# Mutations at the interface of a minibinder with an archaeal HEPN domain-containing protein

The target was a HEPN domain-containing protein from Archaea.

Target sequence: MEGYLDYKKNPKEYVYAKVYESLVEARLALEMLKRGLLKNASAKAFLSVKSAVSALLVSKLNEILKGKDEKERSWYENVGYSAPTTGLIGIAKEFKKLGIDIENVVKTALLLHKFSYNGFDPNFVDYRNEDEVADDIREVIEWVLNIDKYFKDVWDEKLEKEREEIRKA

Starting binder sequence: MSEKEKKHMKKLKKIIKRYEKLIEEVEKGEYDPEEALKKGFKILKDLLKLEKEMGINFNELLELLLAVLRKIDKKAEKEKKEQ

The predicted pose of the binder on its target:
């Protein structure tokens, strides 16, 4: 299937595709938020962060793998590169060691992920009201608007146009 | 194809038909914007539900649908200004 990217063969192409996906998902999140689709907006906001973290991880994979044993290396190379939900906290801690601070946005994105399937169910809810959810969505999207600093080597006019579309949403 | 996948494909085909019908109405230019928004919003919600059930994204189709909704929004806004 030609439907997925092999990051080992074409790491820059993988990074570009995931950055583009992140920007599109951020814009979709804001469009859904505007229309009162709070759970769906939260889901897209989470996926936007997840896509960006996957791009960042592939772009920094050699640095992340430095000093890792074979078990950890295998996990990152075969699973972790895609930024799976269960790996996001550990990945954020690895980036902190590299001086890249994404723990706050990752934790916020995980709260939005939980909200996307539970909503305001009192057994699970972490938010008092819709405004608190919307504020966290906007905070996550603000981080996404500033990811170009991590991706200068692939950032082009197409990505910049998509970023501008987020600002208009 | 599994029975679950056949059910999802049937739902997707129905959603696409409703989307195509909405586009035809919008392109004709003679439609009630409020009624068209209700139809479009329902299609959007059904597509998002199917996206979640299938575990894949429909970002391209969502973008197209949202563009249609934005066009309907513009007609509604224009009609308010003309009053």
């Amino acid at each position: 299937m030609e439907g997925y990217l092999d990051y080992k063969k074409n790491p820059k192409e993988y990074v570009y595709a995931k950055v583009y996906e992140s920007l599109v998902e951020a814009r979709l999140a804001l469009e859904m938020l505007k229309r009162g689709l709070l759970k769906n907006a939260s889901a897209k906001a989470f996926l936007s962060v997840k896509s960006a973290v996957s791009a960042l991880l592939v772009s920094k994979l050699n640095e992340i793998l430095k000093g890792k044993d074979e078990k950890e290396r295998s996990w990152y190379e075969n699973v972790g590169y895609s930024a799976p939900t269960t790996g996001l906290i550990g990945i954020a801690k690895e980036f902190k060691k590299l001086g890249i601070d994404i723990e706050n946005v990752v934790k916020t994105a995980l709260l939005l992920h939980k909200f996307s399937y539970n909503g305001f169910d009192p057994n699970f809810v972490d938010y008092r009201n819709e405004d608190e959810v919307a504020d966290d969505i906007r905070e996550v999207i603000e981080w996404v608007l500033n990811i170009d600093k991590y991706f200068k080597d692939v950032w082009d006019e197409k990505l910049e146009k998509e970023r501008e579309e987020i600002r208009k949403a | 194809m599994s029975e679950k996948e056949k059910k999802h494909m049937k739902k997707l085909k129905k959603i696409i038909k409703r989307y195509e019908k909405l586009i035809e109405e919008v392109e004709k230019g003679e439609y009630d914007p409020e009624e068209a928004l209700k139809k479009g919003f329902k299609i959007l919600k059904d597509l998002l539900k199917l996206e979640k059930e299938m575990g894949i994204n429909f970002n391209e189709l969502l973008e197209l649908l949202l563009a249609v909704l934005r066009k309907i929004d513009k007609k509604a806004e224009k009609e308010k200004k003309e009053q």

All structures and binding outcomes described here were predicted by computation, and none was measured in an assay.

## Helices 2 and 3 across the target surface

The first mutant carried L44→F, at a helix 2 leucine that rested against target L37. With this mutation, predicted binding weakened sharply, and the starting sequence remained the working design. The mutant could not be placed reliably on the target, so there were no contacts to explain the loss.

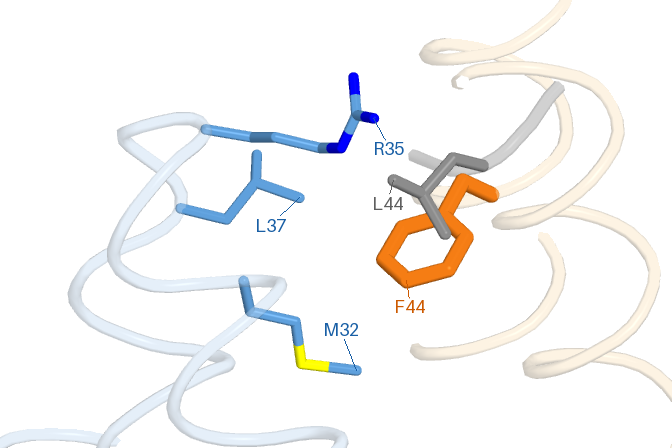
Binder L44→F beside target M32, R35 and L37, with the old side chain in gray, the new one in orange and target residues in blue. Dashes in these pictures mark polar contacts in a single prediction; the text counts only contacts that most of the models share.

E63→W replaced a helix 3 glutamate that lay against target V24 and R27, formed a salt bridge with R27 and sat near the like-charged target E162. Set against the working design, the mutant was a weaker predicted binder. Its position on the target was uncertain. Losing the salt bridge may have cost more than was gained by relieving the repulsion.

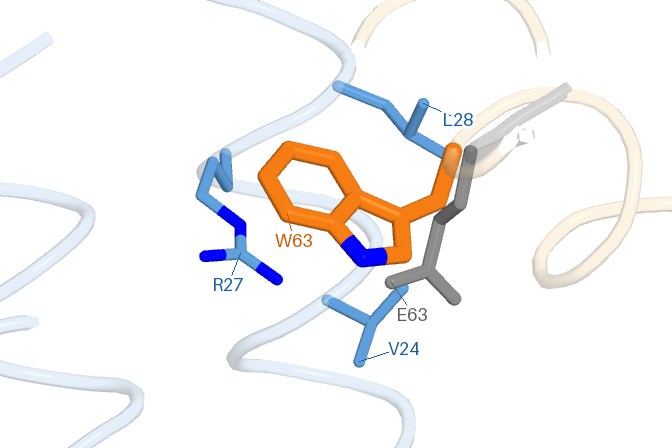
Binder E63→W beside target V24, R27 and L28.

L48→Y/E63→H/L66→F/R70→Q altered both helices. Binder L48 had touched target M32 and N40, and L66 had touched target E31, while E63 and R70 had paired with target R27 and E31, respectively. The computed result was a large loss relative to the working design. No dependable binding mode emerged. Two salt bridges had been removed and three rings introduced together, so no single mutation could be blamed.

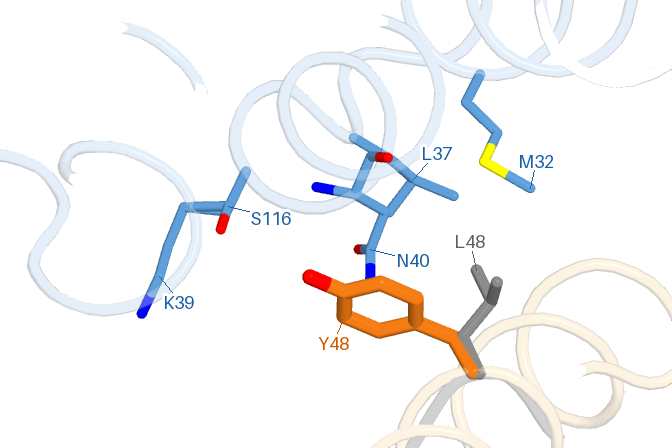
Binder L48→Y, overlaid on the earlier design's pose, with target M32, L37, K39, N40 and S116.

F41→I changed a helix 2 phenylalanine that leaned on target R35 and L37. With isoleucine installed, the binder was predicted to be superior, and it became the working design. I41 made no persistent target contact in this model. Binder N59 replaced E63 against target V24, and binder K52 was no longer close to the like-charged target K39. The smaller side chain may have let the helices settle more favorably.

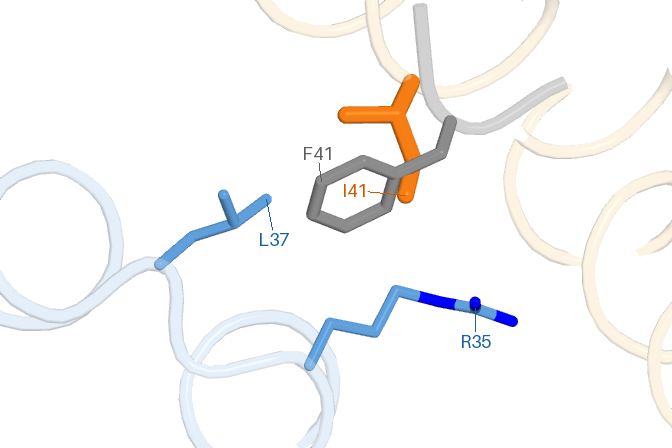
Binder F41→I beside target R35 and L37.

K52→Q replaced a helix 2 lysine that now lay against target Y117. Relative to the working design, modelled binding improved greatly, and the mutation was carried forward. Q52 kept the Y117 contact and hydrogen-bonded to both the side chain and backbone of target S116. The backbone of binder L44 gained a hydrogen bond to target N40, and binder L48 moved from target M32 to K39. A neutral amide, able to donate and accept hydrogen bonds, probably suited this site better than a charged group.

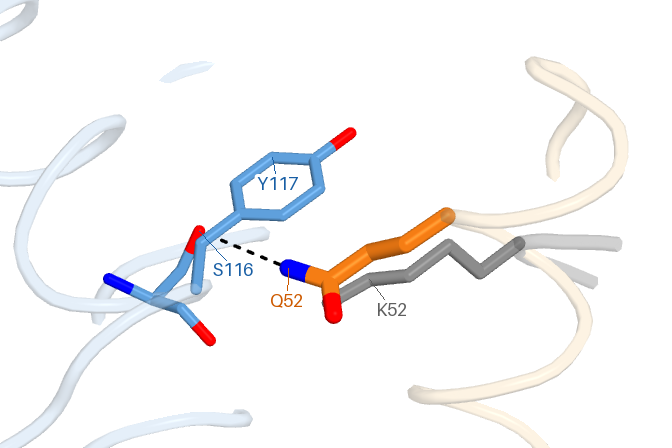
Binder K52→Q beside target S116 and Y117.

## Helix 3 and the target helix bearing E31 and R35

E60→F/L69→Q changed a glutamate that grazed target M1 and a leucine that lay along target R35. Engineered into the working design, the pair loosened predicted binding. F60 found no lasting partner and Q69 only brushed R35, although binder L66 gained contact with that arginine. Poorer packing against its aliphatic stem was a plausible cause, but the two mutations were not separated.

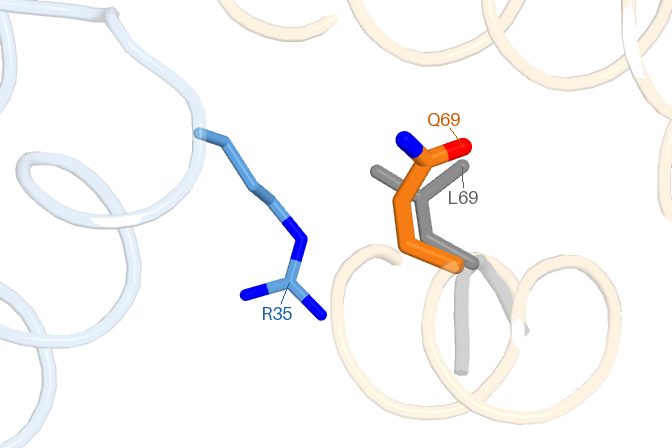
Binder L69→Q beside target R35.

R70→G removed the arginine that formed a salt bridge with target E31. With glycine there, computed binding weakened greatly. G70 scarcely reached target R35, and despite some new packing elsewhere, helix 2 lost the L44 backbone bond to target N40, the L48 contact with target K39 and the Q52 bond to the target S116 backbone. The loss may have reflected this wider rearrangement as much as the missing charge pair.

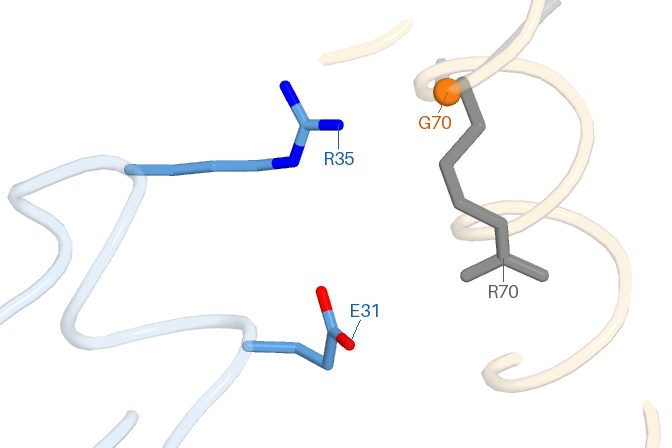
Binder R70→G beside target E31 and R35.

N57→I/E60→L/L62→R/L69→Y spanned helix 3 and the preceding loop. Binder N57 had lightly touched target E21, E25 and K44, and E60 had grazed target M1, while L62 and L69 had rested on target M32 and R35, respectively. Compared with the working design, the mutant was predicted to be a far weaker binder. No reliable complex was obtained. Placing arginine against the nonpolar M32 was a likely liability, although it was not tested alone.

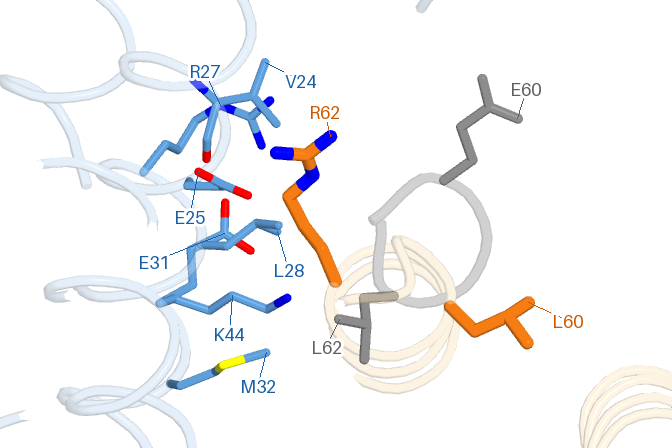
Binder L62→R and E60→L, overlaid on the earlier design's pose, with target V24, E25, R27, L28, E31, M32 and K44.

E60→L/L69→E/R70→S/D73→G again changed the peripheral E60 and the leucine against target R35, along with the residues salt-bridged to target E31 (R70) and R35 (D73). The modelled result was a large loss in binding. E69 formed its own salt bridge with R35, but the other new residues made no sustained contact, and binder Q52 lost a hydrogen bond to target S116. The new charge pair apparently could not offset these losses, and glycine may also have destabilized the helix.

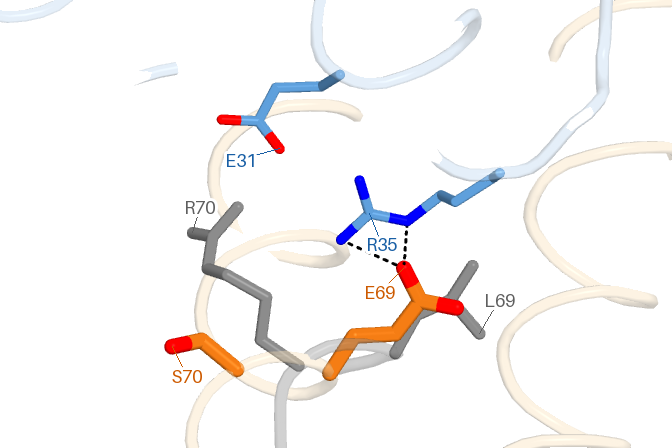
Binder L69→E and R70→S beside target E31 and R35.

R70→Y exchanged the partner of target E31 for an aromatic residue. With tyrosine installed, the binder was expected to be markedly inferior. Y70 only skimmed target R35, the binder shifted on the target, and the same helix 2 contacts disappeared as with glycine. The mutation appeared to affect how the whole binder was seated.

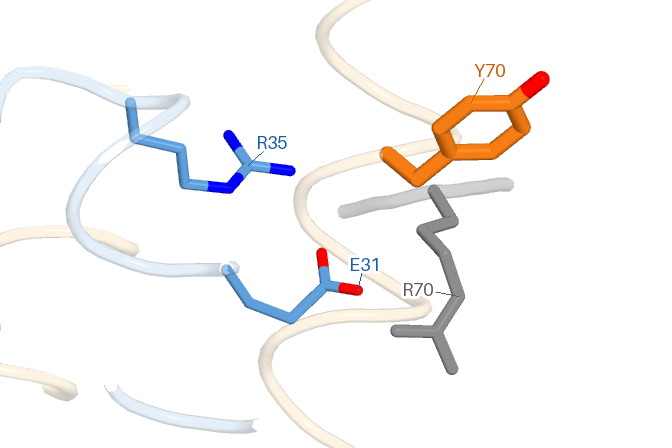
Binder R70→Y beside target E31 and R35.

R70→W put a larger ring in place of the same salt-bridging arginine. Relative to the working design, predicted binding deteriorated severely. W70 made only marginal contact with target R35, and those helix 2 contacts were lost again. In this working design, at least, R70 seemed to help maintain contacts far from its own site.

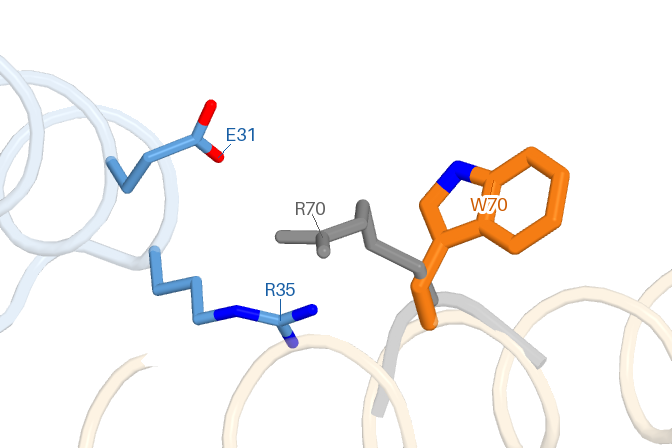
Binder R70→W beside target E31 and R35.

## Helix 2 and the loop, opposite target L37 to L47

In K45→E/L48→D/E63→F/D73→E, binder K45 had brushed target L37 and N40, L48 had lain against target K39 and N40, and E63 and D73 had paired with target R27 and R35, respectively. Introduced together, the mutations loosened modelled binding. Yet D48 bonded to target N40 and K44, the E45 backbone bonded to N40, F63 covered target V24, R27 and L28, and E73 kept the R35 salt bridge. These gains may have been outweighed by the loss of the R27 salt bridge and of the hydrogen bonds between binder Q52 and target S116.

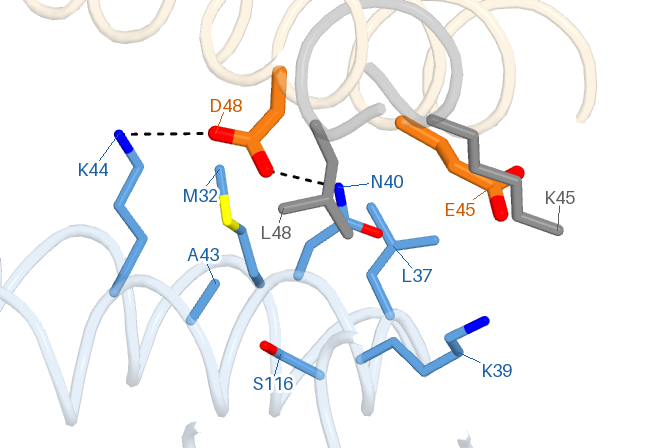
Binder L48→D and K45→E among target M32, L37, K39, N40, A43, K44 and S116.

L48→G/N57→E removed the leucine against target K39 and N40 and changed the loop asparagine that skirted target E21, E25 and K44. With this pair, predicted binding improved, and both mutations entered the working design. G48 made little contact with N40, while E57 lay against target L47 despite approaching the like-charged E21 and E25. Either the new loop packing or reduced crowding at binder position 48 could have been responsible.

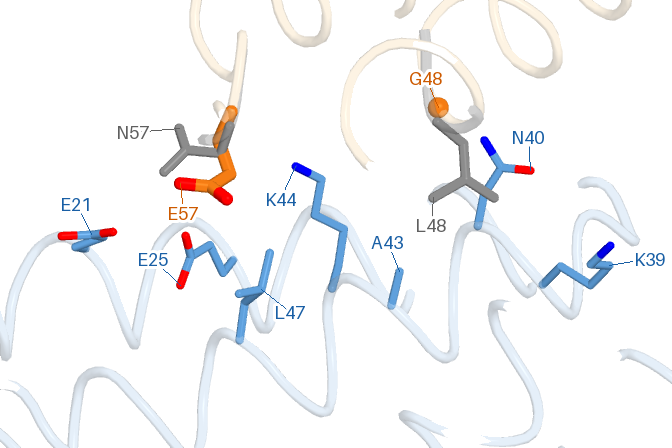
Binder N57→E and L48→G among target E21, E25, K39, N40, A43, K44 and L47.

L44→W enlarged the leucine that touched target L37 and bonded through its backbone to target N40. Set against the working design, the mutant was a roughly equivalent predicted binder and was not retained. W44 spread across target E31, M32, R35 and L37, but binder L69 lost its contact with R35, suggesting an even trade. Because tryptophan was tolerated here, size alone did not explain the phenylalanine result in the starting design.

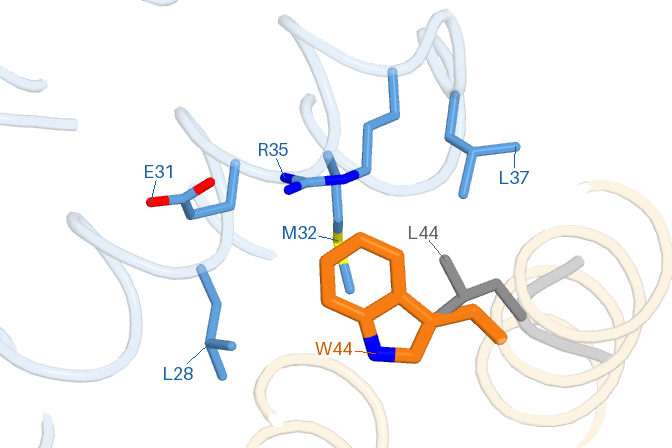
Binder L44→W beside target L28, E31, M32, R35 and L37.

## Contacts around target E31, N40 and S116

R70→S, this time alone, replaced the arginine paired with target E31. The computed result was approximate parity with the working design, which kept R70. S70 only grazed target R35, but the helix 2 hydrogen bonds survived and binder L62 gained contact with target L28. The salt bridge therefore seemed dispensable here. Whether this tolerance came from serine itself or from the binder's G48/E57 background was unresolved.

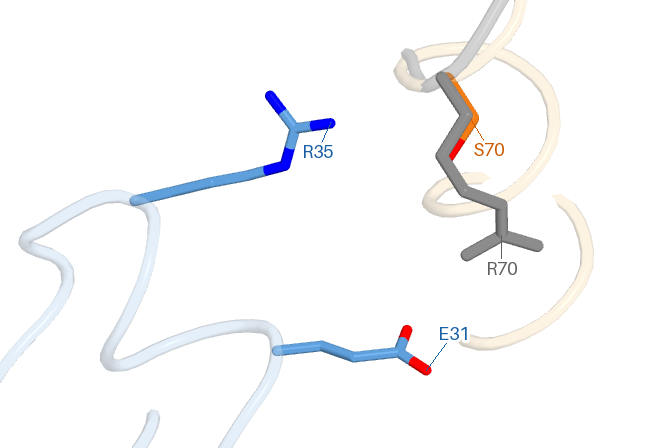
Binder R70→S beside target E31 and R35.

Q52→E changed the glutamine that hydrogen-bonded to target S116 and rested on target Y117. With glutamate installed, the binder was predicted to be far inferior. E52 retained the Y117 contact but made no hydrogen bonds to S116. Glutamate has nearly the same shape as glutamine but is charged and lacks the amide donor, which pointed to the neutral amide as the important feature.

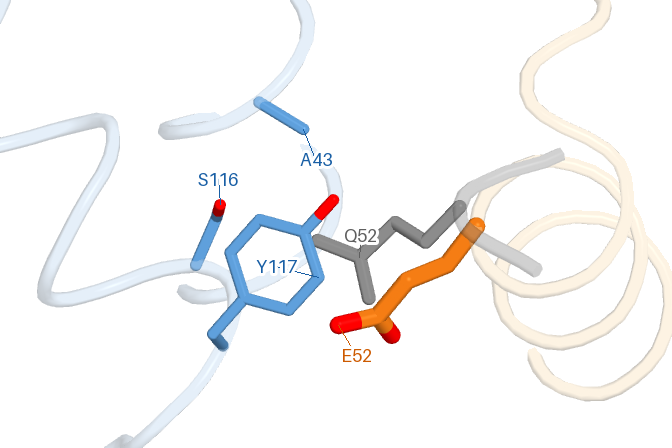
Binder Q52→E beside target A43, S116 and Y117.

In I41→Q/G48→L/D73→E/E77→K, binder I41 had by now settled against target R35, G48 had brushed target N40, D73 had paired with R35, and E77 had no regular partner. Relative to the working design, modelled binding deteriorated greatly. Q41 lost contact, L48 met target M32 and N40, E73 kept the salt bridge and K77 remained free. Hydrogen bonds to target E25, N40 and the S116 backbone disappeared. The restored leucine or the polar Q41 may have unsettled helix 2, but neither was isolated.

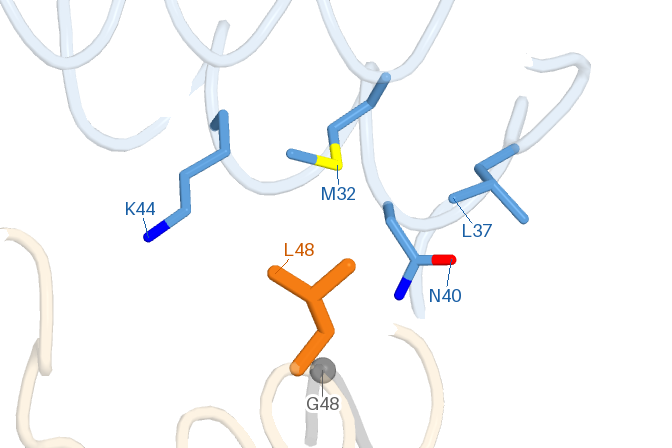
Binder G48→L beside target M32, L37, N40 and K44.

I43→V/K49→N/L66→V/E82→A changed the leucine against target E31 and three residues with no persistent target contact. Built into the working design, the mutations tightened predicted binding and were kept. N49 hydrogen-bonded to target N40, V66 still touched E31, and binder L44, L62 and E63 gained packing against target M32, L28 and V24, respectively. Binder E57 was no longer close to target E25, while the L44 bond to N40 and the Q52 bond to the target S116 backbone were lost. The new hydrogen bond and added packing probably contributed, although no single mutation could be credited.

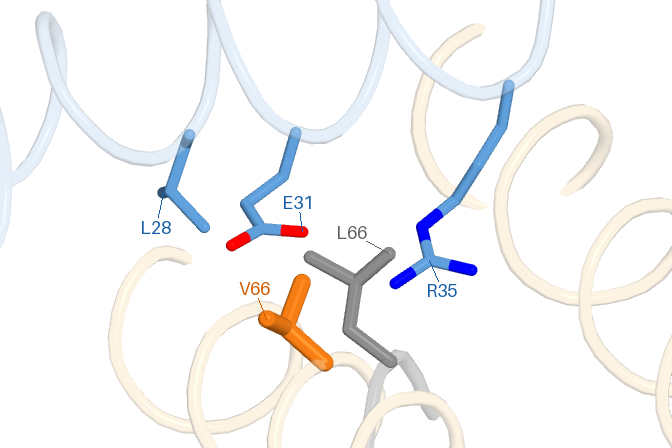
Binder L66→V beside target L28, E31 and R35.

## The interface as a whole

The best design carried F41→I/I43→V/L48→G/K49→N/K52→Q/N57→E/L66→V/E82→A. It was predicted to bind far better than the starting design, and its interface was modelled with confidence.

Final binder sequence: MSEKEKKHMKKLKKIIKRYEKLIEEVEKGEYDPEEALKKGIKVLKDLGNLEQEMGIEFNELLELLVAVLRKIDKKAEKEKKAQ

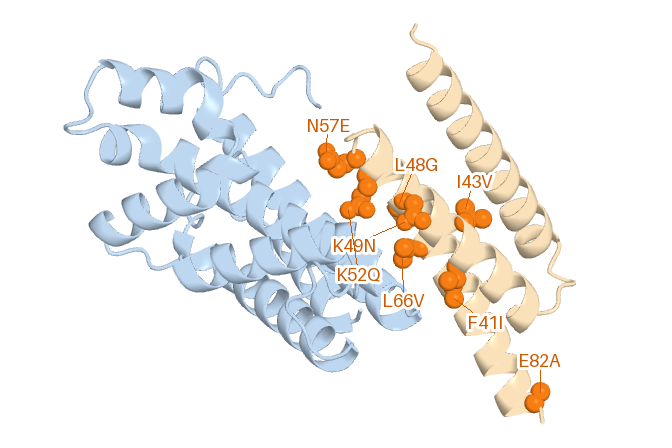
The final complex, with the target in pale blue, the binder in pale orange and the side chains that differ from the start as orange spheres.

The predictions most clearly favored glutamine at binder position 52, where it hydrogen-bonded to target S116 and lay against target Y117; lysine and glutamate were both much poorer. They also favored isoleucine over phenylalanine at position 41, beside target R35 and L37. Binder L44, L62 and L69 supplied aliphatic packing across target L28, M32, R35 and L37. Binder G48 with E57, and N49 with V66, were favored only as parts of combined mutants.

Around this packing, the favored design matched the target's charges, pairing binder E51 with target K44, E63 with target R27, R70 with target E31 and D73 with target R35. Binder N59 hydrogen-bonded to target E25 and K44, although neither it nor E51 was varied. Serine was tolerated at position 70 in a later background, whereas glycine and aromatic residues had been strongly disfavored in an earlier one.

The predictions argued against adding rings to the binding face, since no such mutant improved, and against combinations that put polar residues at binder position 62 or 69 or removed the acid at 63. Overall, they favored modest aliphatic side chains, complementary charges and a neutral amide facing target S116.